# Interface changes in a minibinder against a transglycosylase SLT domain-containing protein

The target was a transglycosylase SLT domain-containing protein.

Target sequence: MKWIILWLLIDAGSAQVDYPPQQEVVQAAAIYPWDQVRSLSIAWCESYHSPTAVNSKSDDHGAWQVSRPYWEEIFRGRTWDRRYTAEGSAAMAWHIFSWGEKRFGDGWQLWTCGRYK

Starting binder sequence: SEEERRRREADEKIREIARNLEENGDEMSPEDELKAFRGLMRSLKRVGFAEFSDEAKEAFKRARRLLEQ

Here is the predicted structure of the unmutated complex.
């Protein structure tokens, strides 16, 4: 087990040159009880873990690419204003995931990247 | 043009989704409602919200409200 972890760390170390080194995103995801691997994989697919990512065409924002046309009015004031922080994006993503999990049985399917398990 | 066709198709899809939620929402399964939500998100990915007609923008807001209740 330790040697497998070491091998993964070596690979991750090599990948850090080309990937965002956003420990803030990993730490923000860790606050919530969702599947950490799944949540971080979605954030990677959506934004490459960039807290300041913006898709100007679809109007999606932050590390978890939260839709402004759908969510801004629901996340009022302070929550939406923090969309470009890892913590703010994770907080909104947790709400979205929890709502979708409860309402539809699968909160990950609310993201485009969540359809590709 | 292809861009105009994409905009028109997304515009029409949003209005169709909203109409279906308004008319059939009480009979829709959670799976059907999820399809509606994903349809709205797909339309945003194809065409930006600002490019929709005023009618489609209002339809989007109605659909959001119906999915939130």

All structures and binding outcomes described here were predicted by computer rather than measured.

## Binder contacts around target Pro69 and Tyr70

Round 1 introduced M41H and F60Y into the starting design, the first baseline. Binder Met41 in helix 2 had rested against target Tyr70, and binder Phe60 in helix 3 against target Pro69 and Tyr70. Predicted binding was weaker, and the baseline was kept. Tyr60 retained both contacts, but His41 left Tyr70 and only grazed target Leu110, Thr112 and Arg115, while binder Arg64 stopped packing against target Glu73. A polar ring may cover Tyr70 less well than a flexible methionine, although the two changes were not separated.

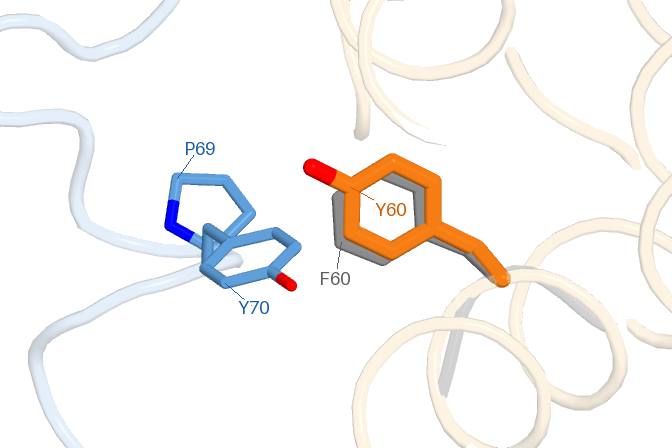
F60Y beside target Pro69 and Tyr70, with the old side chain in gray, the new one in orange and target residues in blue. Here and below, any dashes link polar atoms that lie close in one sampled model; the description keeps to bonds found in a majority of the models.

Round 2 made the single change F49A, at a binder loop residue whose ring had lain against target Pro69. The calculation strongly disfavored it, and it was dropped. The variant could not be placed reliably on the target. Aromatic rings pack well against proline, and alanine was probably too small to supply that contact.

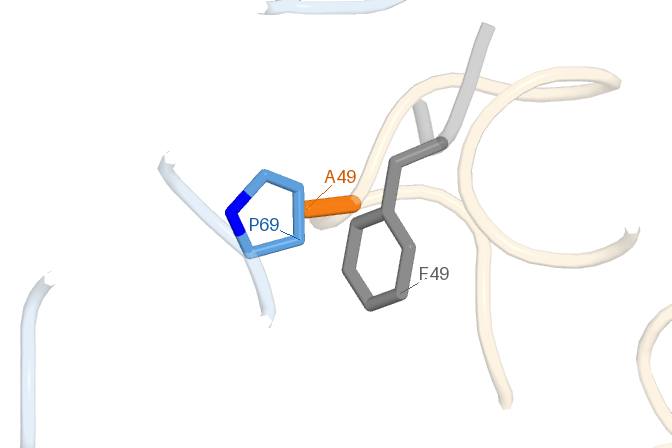
F49A beside target Pro69.

Round 3 combined F37M and R64L. Binder Phe37 in helix 2 had sat among target Tyr70, Trp71, Trp99 and Leu110. Binder Arg64 in helix 3 had hydrogen-bonded to the backbone of target Pro69, touched Tyr70 and Glu73, and formed a salt bridge with Glu73. The pair was predicted to destabilize the complex severely and was not retained. No dependable binding geometry emerged. Methionine lacks a flat aromatic face and leucine cannot make arginine's polar bonds, so either loss could have been responsible.

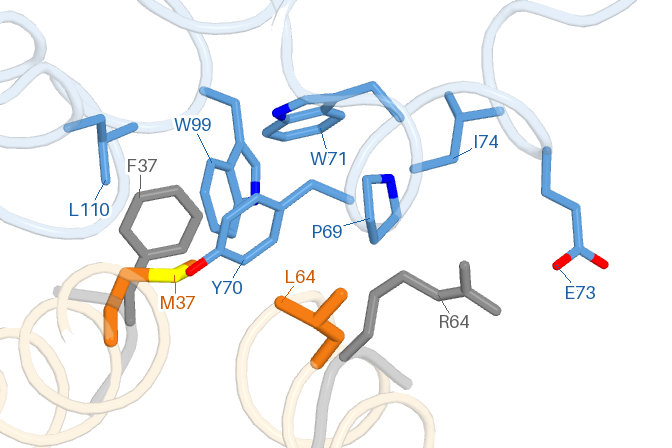
F37M and R64L with target Pro69, Tyr70, Trp71, Glu73, Ile74, Trp99 and Leu110.

In round 4, F37M was paired with K45A. Binder Phe37 had occupied the target's aromatic cluster, while Lys45, farther along helix 2, had touched target Ser58 and formed a salt bridge with Asp60. This variant underperformed by a wide margin in silico, leaving the baseline in place. Its position on the target was again uncertain. The recurrence of F37M suggested that the ring mattered, but each time a salt-bridging residue had also been removed.

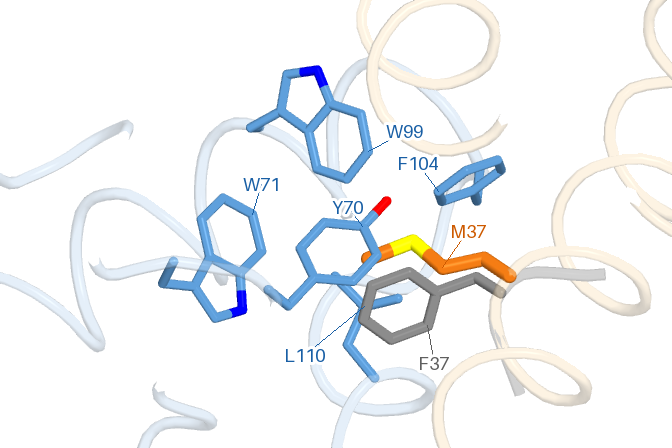
F37M among target Tyr70, Trp71, Trp99, Phe104 and Leu110.

## Binder helix 2 and the target's aromatic surface

Round 5 tested L34S in helix 2, where the binder's leucine had contacted target Phe104 and Gln109. The change was predicted to diminish binding and was set aside. Ser34 still touched Phe104 and now hydrogen-bonded to Gln109. That bond apparently did not make up for the larger nonpolar surface of leucine.

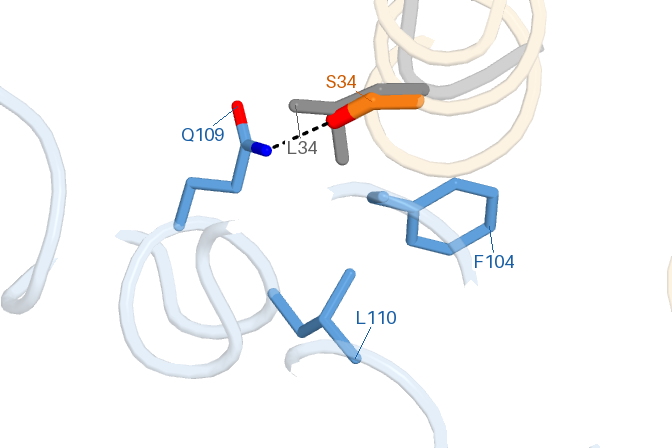
L34S with target Phe104, Gln109 and Leu110.

Round 6 introduced F37K and F60R. Between them, these binder phenylalanines had covered target Pro69, Tyr70, Trp71, Trp99 and Leu110. Predicted binding was much weaker, so neither change was kept. The model gave no trustworthy arrangement from which to read new contacts. Burying two positive charges against a largely nonpolar surface would probably be costly, though their separate effects were unknown.

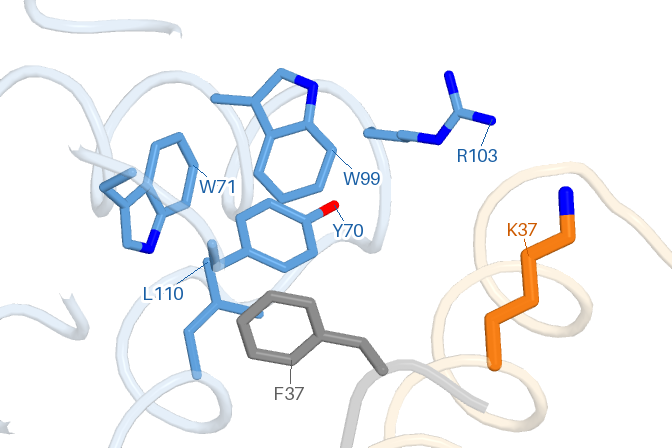
F37K, with the variant laid onto the earlier design's pose, near target Tyr70, Trp71, Trp99, Arg103 and Leu110.

Round 7 made F37Y alone, adding a hydroxyl to the binder ring that had touched target Tyr70, Trp71, Trp99 and Leu110. The variant far outperformed the starting design in silico and became the baseline. Tyr37 stayed against Tyr70, Trp99 and Leu110 and formed a hydrogen bond to Trp71. Elsewhere, binder Leu40 reached target Tyr70 and binder Arg64 reached target Ile74, while binder Arg38 ceased packing against target Arg115. Tyrosine likely suited this site because it preserved the aromatic packing while also satisfying a polar partner.

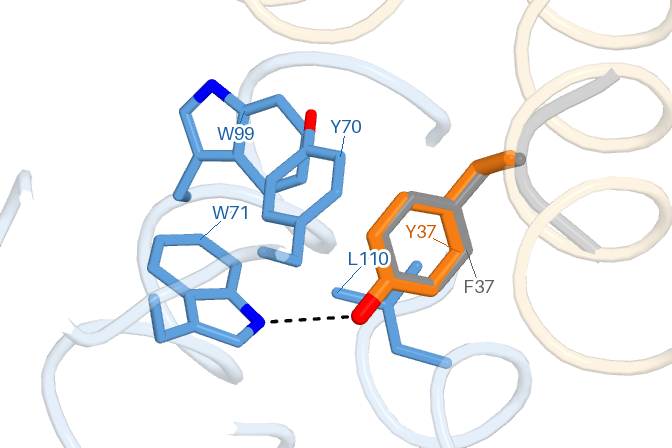
F37Y among target Tyr70, Trp71, Trp99 and Leu110.

## The salt bridges and the packing around target Tyr70

Round 8 applied E33Q and R64L to the Tyr37 baseline. Binder Glu33 in helix 2 had formed a salt bridge with target Arg103 and touched Phe104. Binder Arg64 had paired with target Glu73, bonded to the Pro69 backbone and lain against Tyr70 and Ile74. The combination was heavily disfavored by the calculation and was discarded. No reliable complex was obtained, plausibly because two salt bridges were removed at once.

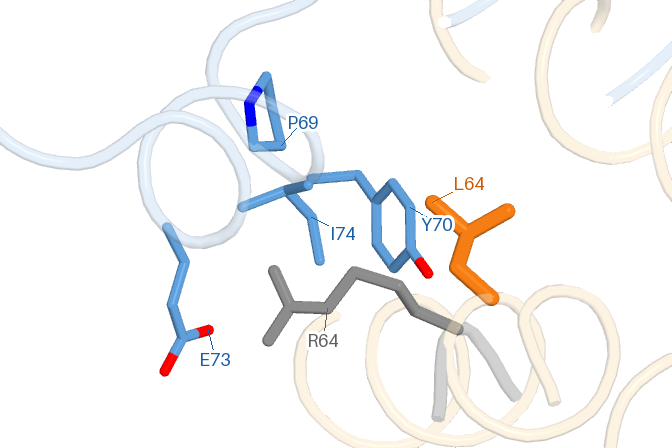
R64L with target Pro69, Tyr70, Glu73 and Ile74.

Round 9 combined Y37F with R64L, altering the binder residue that hydrogen-bonded to target Trp71 and the one that paired with target Glu73. Predicted binding was far weaker, and the baseline stood. The binder's placement could not be resolved. This sequence amounted to the starting design with only R64L, and the starting design had shown a defined interface, which suggested that Arg64 mattered in its own right.

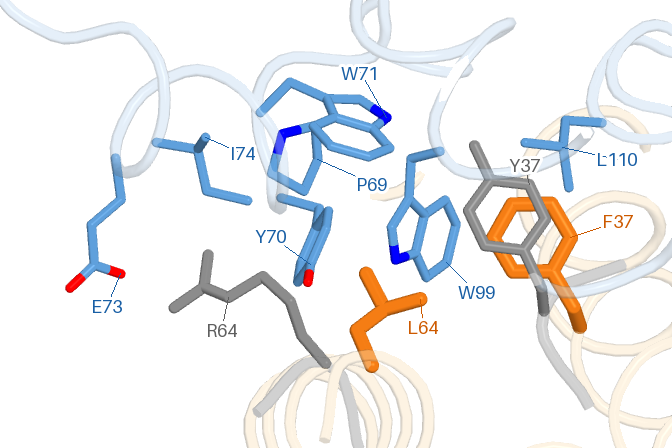
Y37F and R64L with target Pro69, Tyr70, Trp71, Glu73, Ile74, Trp99 and Leu110.

Round 10 made L40I and M41I, at neighboring binder positions in helix 2 that had both touched target Tyr70. The pair underperformed in silico and was not carried forward. Both isoleucines still met Tyr70, as binder Leu44 now did, but binder Arg46 lost its backbone hydrogen bond to target Lys57. Isoleucine branches close to the backbone and may have shifted the helix, although the contacts did not show which change was responsible.

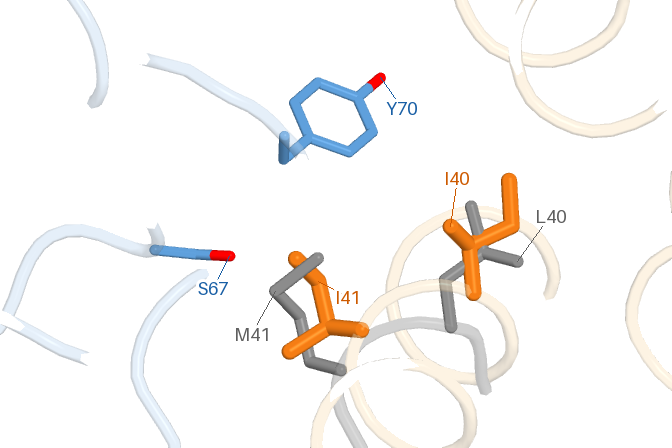
L40I and M41I near target Ser67 and Tyr70.

## Binder loops and adjoining helices

Round 11 introduced F49V and Q69D. Binder Phe49 had rested on target Pro69, and the binder's terminal Gln69 had made a backbone hydrogen bond to target Arg103. The changes were predicted to diminish binding sharply and were rejected. Asp69 kept the backbone bond, whereas Val49 had no consistent contact. Binder Met41 gained a contact with target Ser67 and binder Leu66 a backbone bond to Arg103, but binder Leu40 and Arg46 lost their links to target Tyr70 and Lys57, respectively. As in round 2, a smaller side chain at position 49 seemed unable to replace the ring, though an effect of Q69D could not be excluded.

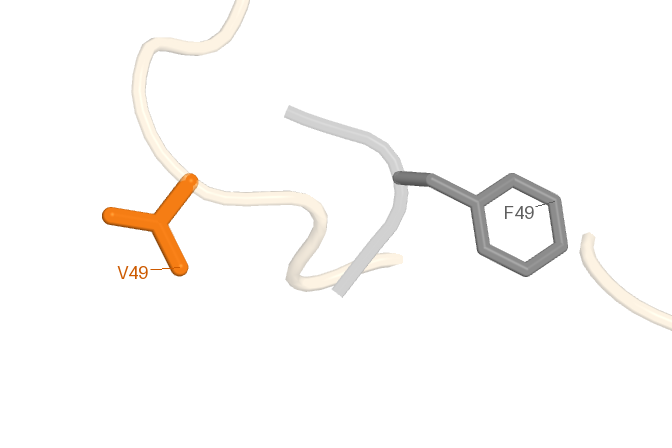
F49V, with the old binder laid onto the new pose and no target residue close enough to be drawn.

Round 12 paired I14L with K45G. Binder Ile14 in helix 1 had made no persistent target contact, while binder Lys45 had engaged target Ser58 and Asp60. The calculation strongly disfavored the variant, so the baseline was unchanged. Leu14 likewise had no regular partner, Gly45 only brushed target Lys57 and Ser58, and binder Leu40 left target Tyr70. Loss of the Asp60 salt bridge and glycine's tendency to loosen helices were plausible causes, but I14L could also have disturbed the binder's fold.

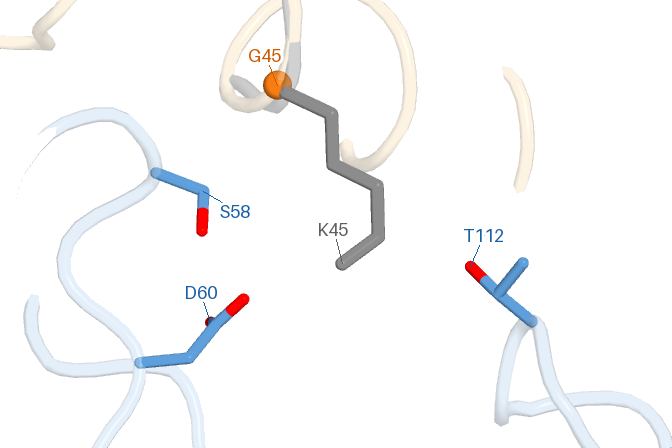
K45G with target Ser58, Asp60 and Thr112.

Round 13 tested S29D and Y37F. Binder Ser29 lay in a loop without a lasting target contact, and binder Tyr37 had hydrogen-bonded to target Trp71 within the aromatic cluster. The pair was predicted to destabilize the complex greatly and was dropped. Asp29 found no steady partner. Phe37 still touched target Tyr70, Trp99 and Leu110 but lacked the Trp71 bond; binder Leu40 lost Tyr70, and binder Arg38 again packed against target Arg115. This largely reversed round 7 and pointed to the missing hydroxyl, although S29D was not tested alone.

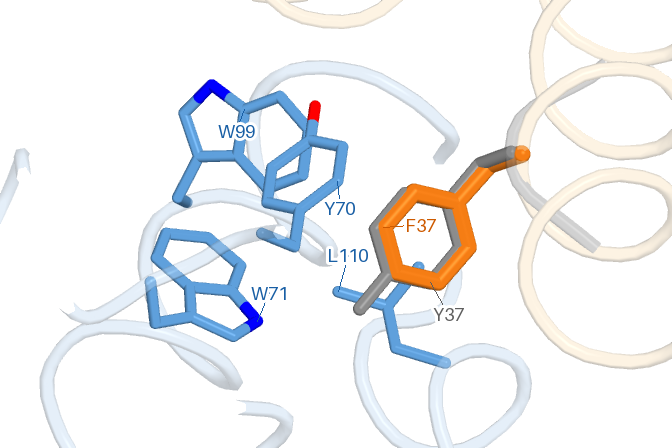
Y37F among target Tyr70, Trp71, Trp99 and Leu110.

## The binder's C-terminal region

Round 14 combined A50D and E68H. In the baseline, binder loop residue Ala50 had made no consistent target contact, and binder Glu68 in helix 3 had touched only target Ile74. The changes were predicted to boost binding, and both joined Tyr37 in the baseline. Asp50 had no regular partner, while His68 hydrogen-bonded to target Tyr70 and lay against Tyr70, Trp71, Ile74 and Trp99. Binder Pro30 and Arg38 gained contacts with target Phe104 and Arg115, respectively, and binder Leu66 added a backbone bond to target Arg103. A ring able to hydrogen-bond may suit this aromatic surface better than a carboxylate, but no variant separated E68H from A50D.

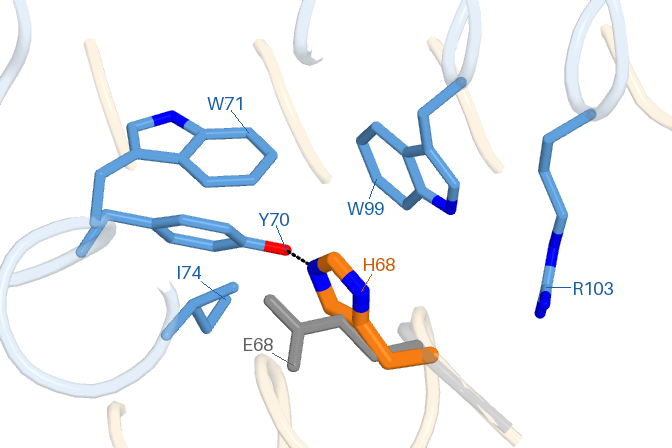
E68H with target Tyr70, Trp71, Ile74, Trp99 and Arg103.

Round 15 made Q69E at the binder's terminal residue, which had formed a backbone hydrogen bond to target Arg103. Predicted binding was essentially unchanged, and the baseline kept Gln69. Glu69 made the same bond, with no salt bridge appearing. A contact made through the backbone probably depended little on the side chain.

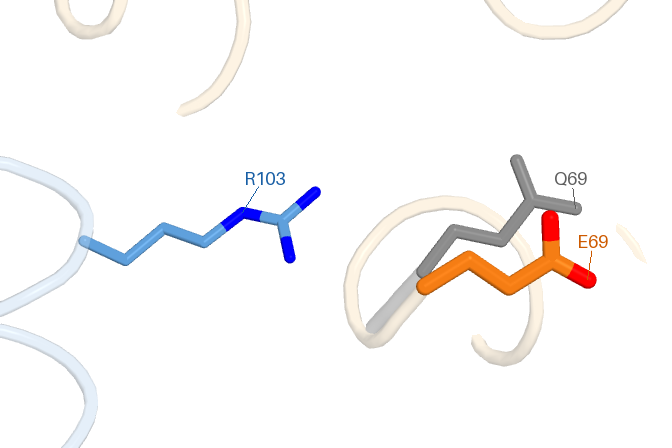
Q69E beside target Arg103.

Round 16 paired K35E with Q69E. Binder Lys35 in helix 2 had lacked a persistent target contact, and binder Gln69 had held its backbone bond to target Arg103. The calculation rated this variant about level with the baseline, which was retained. Glu35 gained no stable contact, and Glu69 preserved the bond. The charge reversal at position 35 was presumably tolerated because that side chain lay outside the interface.

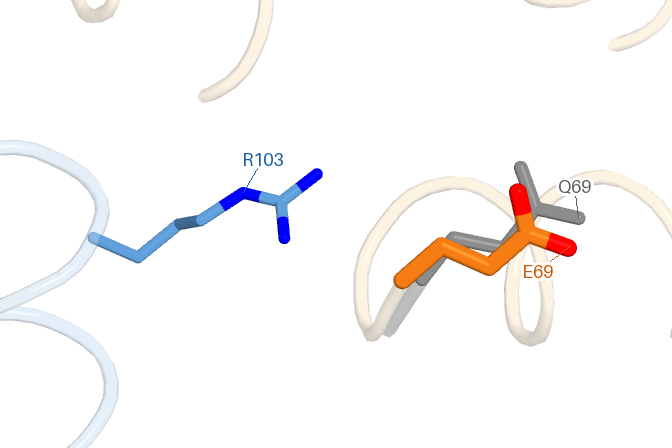
Q69E in the two-change variant, beside target Arg103.

## The interface as a whole

The best design overall came from round 14 and carried F37Y, A50D and E68H. Its predicted binding was far stronger than that of the starting design, and its interface was modelled with confidence.

Final binder sequence: SEEERRRREADEKIREIARNLEENGDEMSPEDELKAYRGLMRSLKRVGFDEFSDEAKEAFKRARRLLHQ

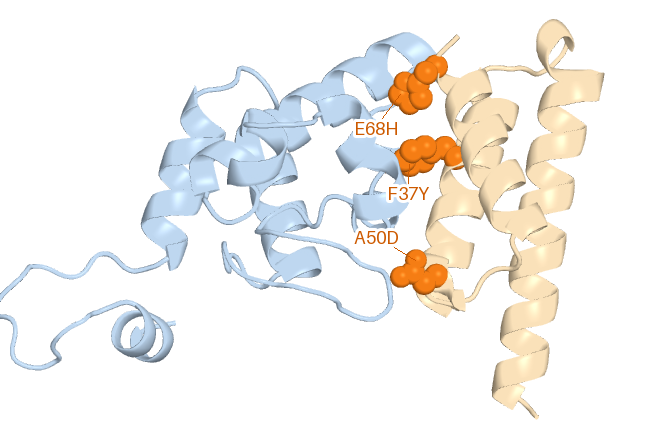
The whole final complex, with the target in pale blue, the binder in pale orange and side chains that differ from the start as orange spheres.

The predictions favored a binder that covered target Tyr70, Trp71, Trp99 and Leu110 with rings that could also hydrogen-bond. The clearest preference was for tyrosine at binder position 37. Histidine at 68 fitted the same pattern, although it was favored only as a pair with Asp50. Around that center, single changes supported a large aromatic residue at 49 against target Pro69 and a nonpolar leucine at 34 against target Phe104. Paired changes supported, less directly, keeping binder Leu40, Met41 and Phe60 near target Tyr70.

The favored design also kept three salt bridges: binder Arg64 to target Glu73, binder Lys45 to target Asp60, and binder Glu33 to target Arg103, with the best evidence for Arg64. Binder positions 35 and 69 accepted glutamate without predicted gain. The predictions argued against shrinking Phe49 or Leu34 and against removing the Tyr37 hydroxyl. They also disfavored combinations that put positive charges at 37 and 60, placed isoleucine at both 40 and 41, or removed salt-bridging side chains.